Methionine aminopeptidase is the metalloenzyme that removes the initiator methionine from newly made proteins. The site addressed here was a pocket lined with histidines, acidic residues and nonpolar side chains, bordered by an aromatic loop and a lysine-rich stretch containing a short strand.

Target sequence: MVKLKTLDDIKKIKKANEILARIFSDVIPKYIKPGISTWEIDKICEDYMLSQGAVCATKGYDIGWPYPPYPAATCISVNEEVVHGIPKKTKILQEGDIVSLDIVAKLDGYYGDAACTFPVGKIEQKYQDLIDTTRKARDLGIQQAIKGNRLGDIGHAIQSFCEPKGYSIVRDFCGHGVGFELHEDPYVMNYGRKGEGLVIEEGLVIAIEPMVNMGTHKVKIQKDGWTVKTIDKKRSAHFEHSVAIVDGKPLILSEL

Starting minibinder, 63 residues: FMFLYMMIVLYLQQILEEEGIKLSKEQAEEVLRLVREWLAQNPEFTPDELEQAIRDAIREVLR

Structure prediction before any mutation:
């Protein structure tokens, strides 16, 4: 059942998301350089969230399945890692890498969720093009998050922008409702047809988060139960905003 | 951020809906038990393989 949010709820969800926006804009970019481990990036982000009174909502997240709980404050996915990369002291960023940082903060009982892909040092133009295309696809999807549109309009905008350029859309992971909980109804696919799916209503709060691959859309879950990689080892980029429908229009919560 | 467990629940619900199948609580628990066994034996997998494992588990429970 979809849970619509009041303006007061949205203000609180935005405050949780502003912590993430500050991480992406002010805190982390100066550290994303060759030679840093993903563990160090995770610690910097964790320390910042804690300093702001937030809970690192992914840390210790336990699904009760045969896998251990998620062990870190962030998901840090490098190159062919699509999502849910576990920060490690042995995972060292190198010149030419791309790295996707996905963070969830809980503040005063409300959740924010956002992600960005960063270049590590100087990267090849084809990887910068992947990053730029994925960011733009997210923004085009957000432009469709209008009262009276349907969720398929969001996925269609993302898919129809990316696929003609030779990219593919990851299908098995998607956007979702967020705010009272980390994951709520509805699921927000990054592909689809115009005019299909749930009608978008006032007070809906969703994460729109395309994952765009240079090669095949197909992925494989790794032995750790979390890390997702492309089957062909070609690179993936990931951008996410949390978005509320206010006055019939999308309000981006995960920016300053 | 989307957890694998939620994917399993969604695939199970989707398959049951598509096939017009209703499971008792005991049958659903057995399906999940079989899927857990499959995951233990397949530490790396694709979503297509997981979906097929769920379909196989449902078929086994209804046999």
């Amino acid at each position: 059942m979809v849970k619509l949010k009041t303006l007061d709820d949205i203000k609180k969800i935005k405050k949780a998301n502003e912590i993430l926006a500050r991480i992406f804009s002010d805190v982390i970019p100066k550290y994303i350089k060759p030679g840093i481990s993903t563990w160090e990036i995770d610690k910097i982000c964790e320390d910042y969230m804690l300093s702001q009174g937030a809970v690192c909502a992914t840390k210790g997240y336990d699904i009760g399945w045969p896998y251990p709980p998620y062990p870190a404050a962030t998901c840090i996915s490098v190159n062919e890692e699509v999502v849910h990369g576990i920060p490690k002291k042995t995972k060292i960023l190198q010149e030419g890498d791309i790295v996707s940082l996905d963070i969830v903060a809980k503040l005063d009982g409300y959740y924010g969720d956002a992600a960005c892909t960063f270049p590590v040092g100087k990267i090849e133009q084809k990887y910068q093009d992947l990053i730029d295309t994925t960011r733009k696809a997210r923004d085009l999807g957000i432009q469709q998050a209008i009262k009276g549109n349907r969720l398929g309009d969001i996925g269609h905008a993302i898919q129809s922008f990316c696929e003609p350029k030779g990219y593919s859309i990851v299908r098995d992971f998607c956007g979702h409702g967020v705010g009272f909980e980390l994951h709520e109804d509805p699921y927000v696919m990054n592909y689809g047809r115009k005019g299909e799916g749930l009608v978008i209503e006032e007070g809906l709060v969703i994460a729109i988060e395309p994952m765009v691959n240079m090669g095949t859309h197909k992925v494989k879950i790794q032995k750790d139960g979390w890390t997702v990689k492309t089957i062909d080892k070609k690179r993936s980029a990931h951008f996410e905003h949390s978005v509320a429908i206010v006055d019939g229009k999308p309000l981006i919560l995960s920016e300053l | 951020f989307m957890f694998l467990y939620m994917m399993i629940v969604l695939y199970l619900q989707q398959i049951l809906e598509e096939e017009g199948i209703k499971l008792s609580k005991e049958q659903a628990e057995e399906v999940l038990r079989l899927v857990r066994e499959w995951l233990a034996q397949n530490p790396e997998f694709t979503p297509d393989e997981l979906e097929q494992a769920i379909r196989d588990a449902i078929r086994e429970v209804l046999r």

The binder placed Phe1 in the pocket, laid its first helix against target Asp172, Phe173 and Tyr187, and touched target Trp65 and Pro66 with its second. The loop before its third helix ran along target residues 220 to 223. All structures and outcomes described here were predicted computationally, and none was tested by experiment.

## Mutant 1: positions 3 and 45

Replacing Phe3 with Asp and Phe45 with Tyr was computed to be unfavorable against the starting design, which remained the baseline. Asp3 traded several packing contacts for a hydrogen bond to target Tyr187. Phe45 had paired its backbone with target Ile221, whereas Tyr45 bonded to the backbone of target Gly64 and Trp65. The binder shifted, and its Phe1 lost hydrogen bonds to target Asp113 and His176. Losing the strand pairing may have been costly, but the replacements were not separated.

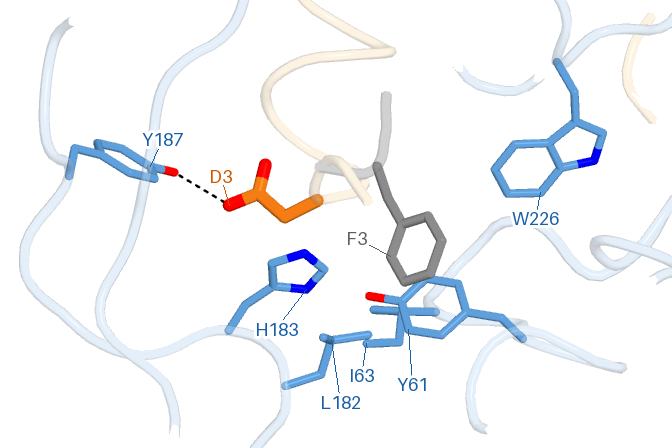
Phe3 to Asp, with the old side chain in gray, the new in orange, and target residues including Tyr61, His183 and Tyr187 in blue. Here and below, any dashes link polar atoms that lie close in one sampled model; the text follows the consensus of the predictions, so the two can differ.

## Mutant 2: positions 4 and 45

Leu4 to Phe with Phe45 to Arg left the design less likely to bind, by the model. In an altered pose, position 4 moved from target Tyr67 to Ile63, Gly64 and Trp65, while Arg45 lay against target Gly64. The backbone pairing with target Ile221 was again missing, which suggested that it helped orient the binder.

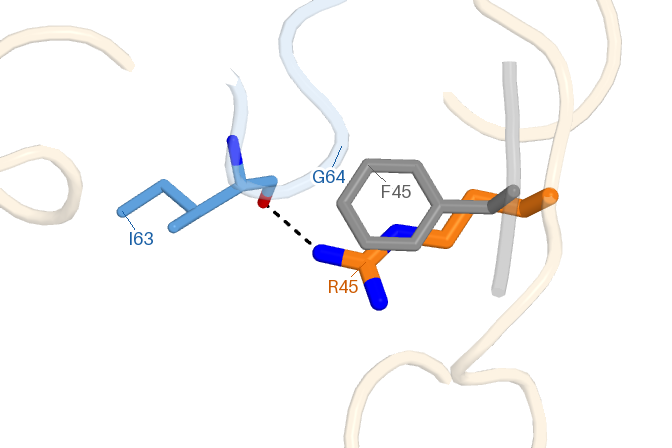
Phe45 to Arg near target Ile63 and Gly64, with the old binder superposed on the new pose.

## Mutant 3: position 46

Thr46 to Arg was computed to be strongly unfavorable. The threonine had rested against target Lys220, and the mutant could not be placed reliably on the target. A long cationic side chain beside that lysine may have introduced repulsion.

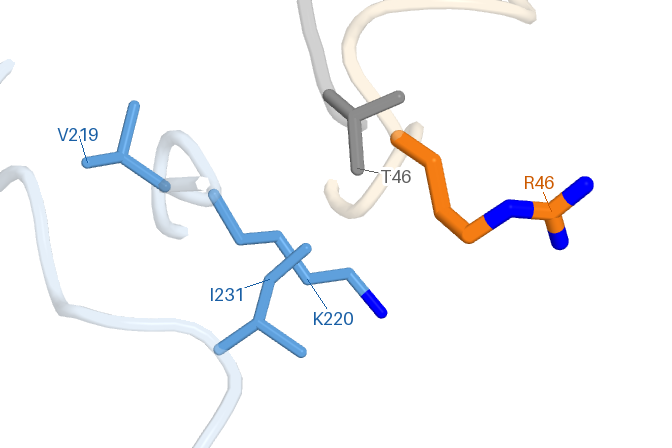
Thr46 to Arg, superposed on the earlier pose beside target Val219, Lys220 and Ile231.

## Mutant 4: position 44

By the model, Glu44 to Gln made binding far less likely. Glu44 had contacted target Lys220, Gln222 and Lys223; with glutamine, no dependable complex emerged. Because the amide preserves the size of glutamate but removes its charge, attraction to the two lysines was probably important.

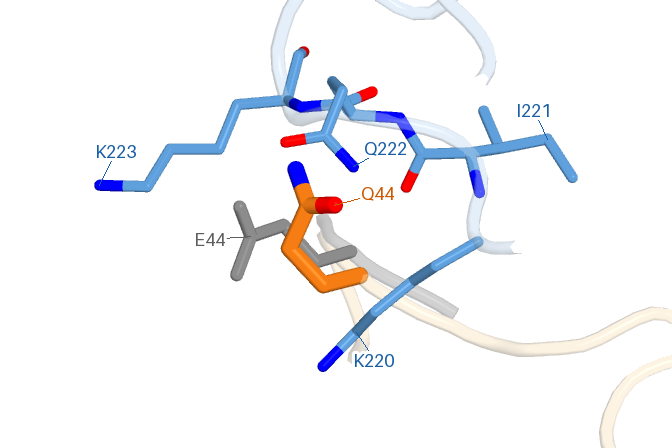
Glu44 to Gln, superposed on the earlier pose beside target Lys220, Gln222 and Lys223.

## Mutant 5: positions 1 and 36

The combination of Phe1 to Thr and Arg36 to Met was computed to be highly unfavorable, and its binding mode was uncertain. The Phe1 ring had nestled among target Thr58, Cys75, His84, Val104 and Leu182, and Arg36 had lain against target Trp65. Threonine would fill much less of the pocket, although a contribution from position 36 could not be excluded.

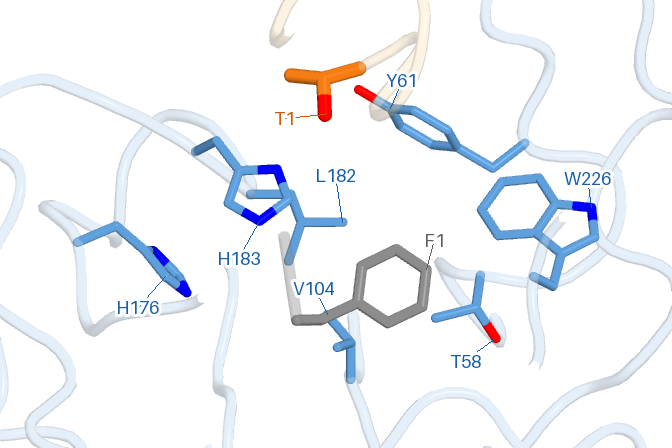
Phe1 to Thr, overlaid on the earlier pose among target Thr58, Val104, His176 and Leu182.

## Mutant 6: positions 1 and 44

With Phe1 to Tyr and Glu44 to Val, the model judged the design far less likely to bind. It offered no trustworthy arrangement from which to read new contacts. Tyrosine added a hydroxyl to the ring that had occupied the pocket, and valine removed the charge near target Lys220 and Lys223. Either could have contributed.

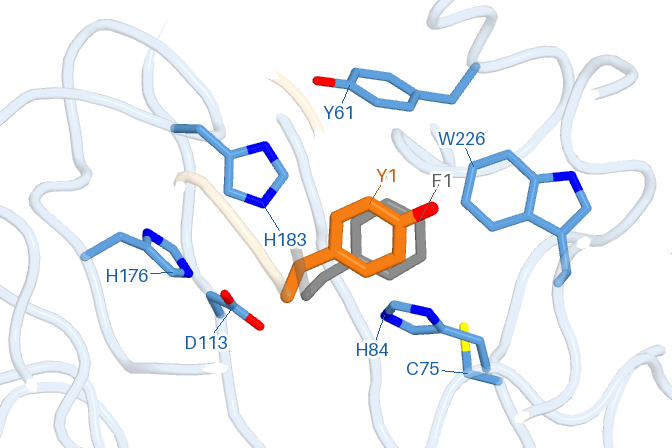
Phe1 to Tyr, with target Cys75, His84, Asp113 and His176.

## Mutant 7: positions 11 and 47

Tyr11 to Lys together with Pro47 to Met was computed to be favorable, and this mutant became the baseline. Lys11 formed a salt bridge with target Asp172 where tyrosine had made a hydrogen bond. Met47 kept the proline's contacts with target Asp172, Val219 and Ile221 and added a backbone hydrogen bond to Val219, plausibly through the amide hydrogen that proline lacks.

Nearby, binder Glu44 and Asp48 gained salt bridges to target Lys220 and Lys218, respectively. These gains apparently outweighed a few losses, including the bond from binder Phe1 to target Glu209, though neither replacement could be credited alone.

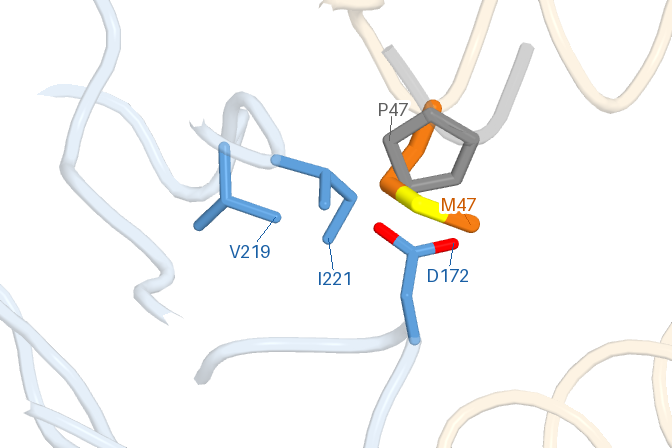
Pro47 to Met beside target Asp172, Val219 and Ile221.

## Mutant 8: positions 4 and 10

Leu4 to Phe and Leu10 to Val were together computed to be about neutral and were not retained. Phe4 reached target Ile63 as well as Tyr67, while the shorter Val10 kept target Tyr187 but lost Met189. Gains and losses in packing may have offset each other.

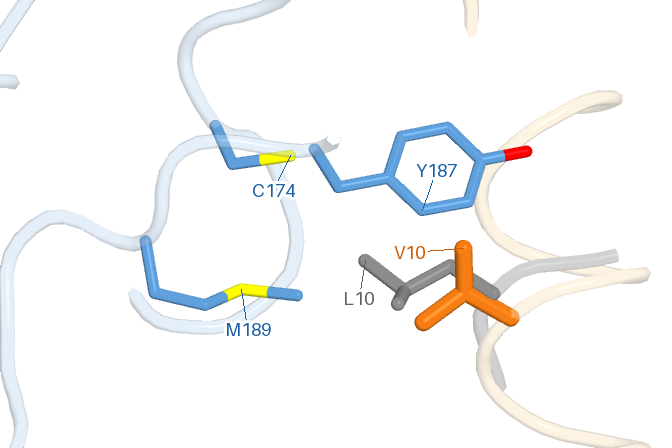
Leu10 to Val beside target Cys174, Tyr187 and Met189.

## Mutant 9: positions 40 and 44

A mutant carrying Ala40 to Gly and Glu44 to Val was less likely to bind than the baseline, by the model. Neither residue at position 40 made a persistent target contact, although glycine can destabilize a helix. Val44 still touched target Lys220 and Lys223, but the salt bridge to Lys220 and the contact with Gln222 were gone.

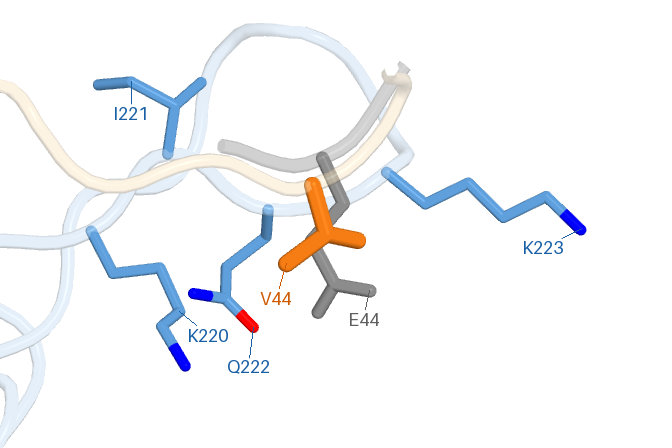
Glu44 to Val, with target Lys220, Ile221, Gln222 and Lys223.

## Mutant 10: position 44

On its own, Glu44 to Val was computed to be unfavorable. The same salt bridge and packing contact disappeared, and in both mutants binder Leu39 parted from target Tyr67. The glycine was therefore not needed for a penalty. As with glutamine, the likeliest cause was the missing negative charge.

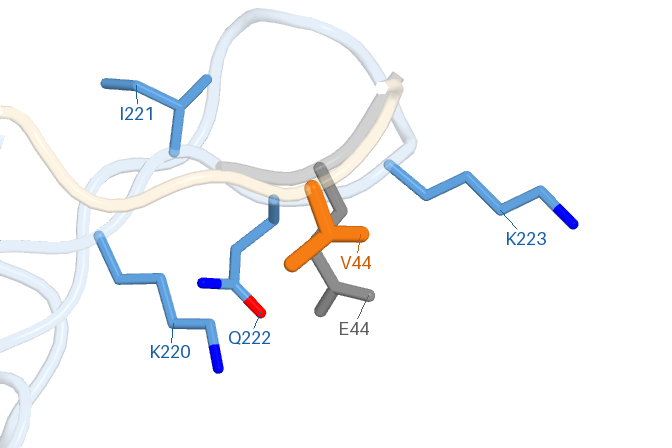
Glu44 to Val alongside target residues Lys220 to Lys223.

## Mutant 11: position 39

Leu39 to Arg left the modelled likelihood of binding essentially unchanged, and the baseline kept its leucine. Both side chains lay against target Trp65 and Tyr67, so the aliphatic part of arginine presumably stood in for leucine. Binder Phe1 regained its bond to target Glu209 without evident benefit.

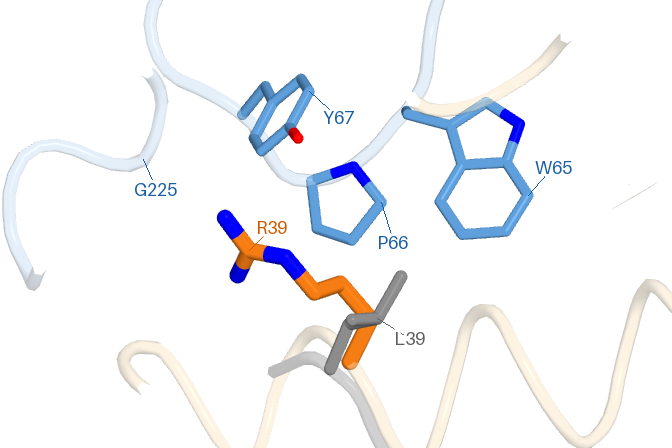
Leu39 to Arg near target Trp65, Pro66 and Tyr67.

## Mutant 12: positions 13 and 45

Pairing Gln13 to Phe with Phe45 to Trp was computed to be very unfavorable. Gln13 had only grazed target Tyr187, and Phe13 found no lasting partner. Trp45 preserved the pairing with target Ile221 and added a hydrogen bond to Tyr67. However, binder Phe3, Ile8 and Met47 lost contact with target Trp226, Trp65 and Ile221, respectively. The larger ring may have disturbed the overall fit, though Phe13 could also have played a part.

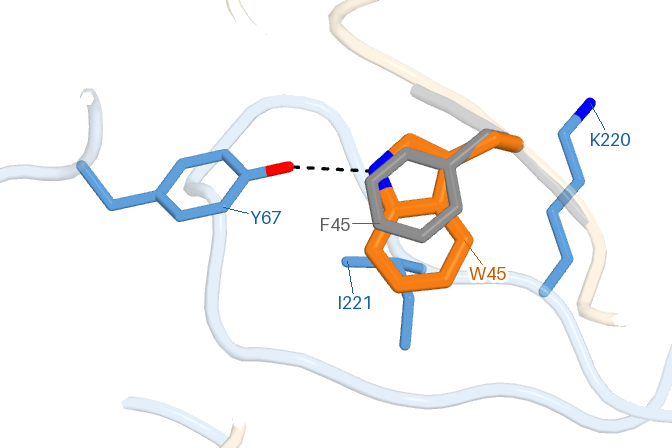
Phe45 to Trp near target Tyr67, Lys220 and Ile221.

## Mutant 13: positions 40 and 45

Binding became far less likely, by the model, with Ala40 to Leu and Phe45 to Ile. Leu40 gained a contact with target Pro66, and Ile45 retained both packing and backbone pairing with target Ile221. The contacts did not explain the result.

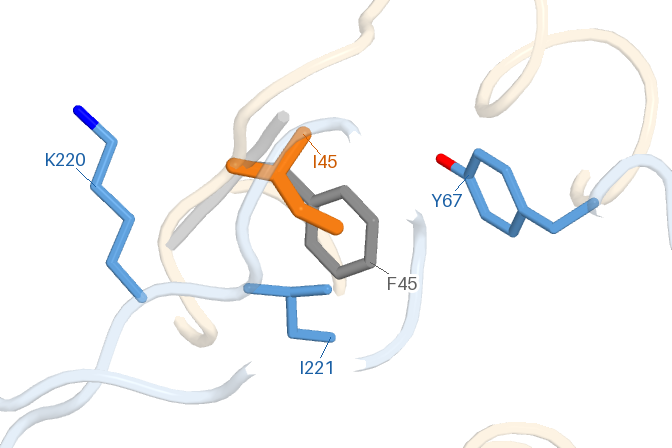
Phe45 to Ile near target Tyr67, Lys220 and Ile221.

## Mutant 14: positions 7 and 36

Met7 to Ala with Arg36 to Thr was computed to be favorable, and both entered the baseline. Ala7 touched target Phe173 where methionine had touched Asp172. Arg36 had leaned on target Trp65 and Pro66, whereas Thr36 only brushed Pro66. The backbone of binder Phe1 gained hydrogen bonds to target Glu209 and Glu240. Smaller side chains may have let the N-terminus settle better into the pocket, but their separate effects were unknown.

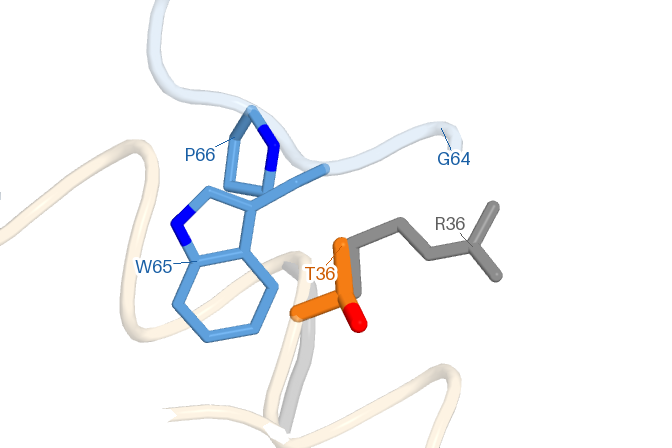
Arg36 to Thr beside target Gly64, Trp65 and Pro66.

## Mutant 15: positions 3 and 46

The model rated Phe3 to Ile with Thr46 to Arg as far less likely to bind. Ile3 kept the same target neighbors, Tyr61, His183 and Trp226, and Arg46 reached target Ile231 in addition to Lys220. Elsewhere, the salt bridge from binder Lys11 to target Asp172 broke, and binder Ala7 and Asp48 lost their packing against target Phe173 and Lys218. Arg46 was the stronger suspect, given its earlier effect alone.

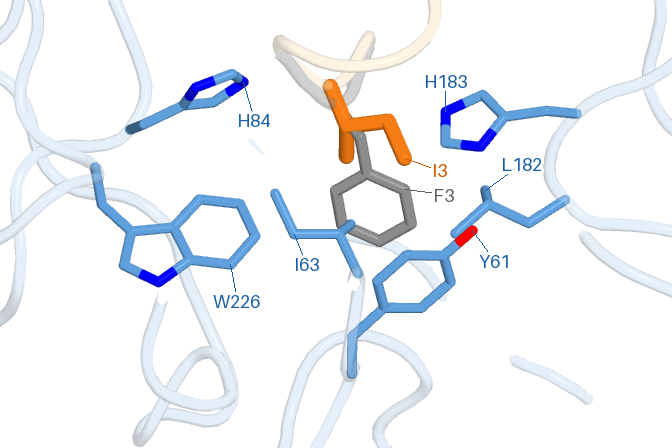
Phe3 to Ile among target Tyr61, His183 and Trp226.

## Mutant 16: position 3

Phe3 to Asp alone was computed to be favorable and was carried forward. Asp3 gave up target Trp226 but hydrogen-bonded to Tyr61 and His183, which phenylalanine had merely touched, and it also contacted Ile63. Binder Phe1 gained packing against target Tyr61. The polar groups of these target rings apparently suited a carboxylate. The penalty in mutant 1 thus probably came from Tyr45, although the baseline had also changed since then.

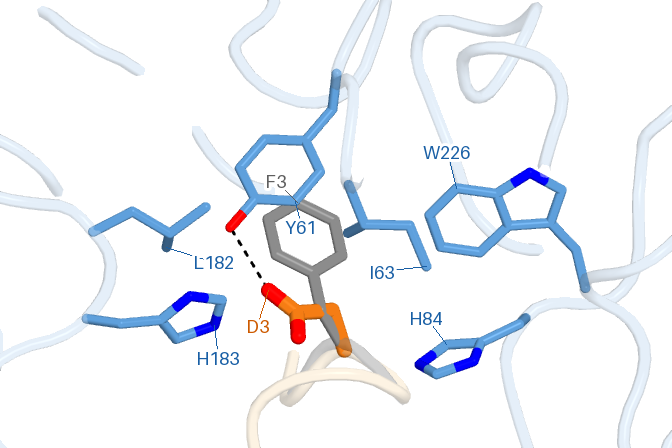
Phe3 to Asp among target Tyr61, Ile63, His183 and Trp226.

## The resulting design and the target's preferences

Mutant 16 was the best design overall and was far more likely to bind than the start, by the model. It carried Phe3 to Asp, Met7 to Ala, Tyr11 to Lys, Arg36 to Thr and Pro47 to Met, and its interface was predicted with confidence.

Final sequence: FMDLYMAIVLKLQQILEEEGIKLSKEQAEEVLRLVTEWLAQNPEFTMDELEQAIRDAIREVLR

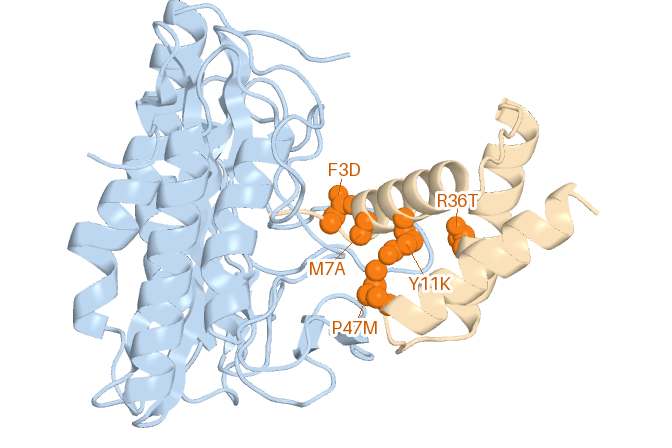
The final complex, with the target in pale blue, the binder in pale orange, and side chains that differ from the start as orange spheres.

The predictions favored a binder held at two places. At the pocket, they favored phenylalanine at position 1, with its backbone bonded to the target's acidic residues and histidines, and aspartate at position 3 to engage target Tyr61 and His183. At the strand, they favored backbone pairing from Phe45 and Met47 to target Ile221 and Val219, flanked by acidic side chains at 44 and 48 facing the target's lysines. Lysine at 11, opposite target Asp172, and small residues at 7 and 36 were also favored, though only tested in paired replacements. Positions 4, 10 and 39 tolerated the alternatives in mutants 8 and 11.

The predictions argued against removing the charge at 44 or placing arginine at 46. Every mutant that replaced Phe1 or Phe45, even with another aromatic residue, was also computed to be unfavorable. Each carried a second replacement, but the evidence favored keeping both phenylalanines.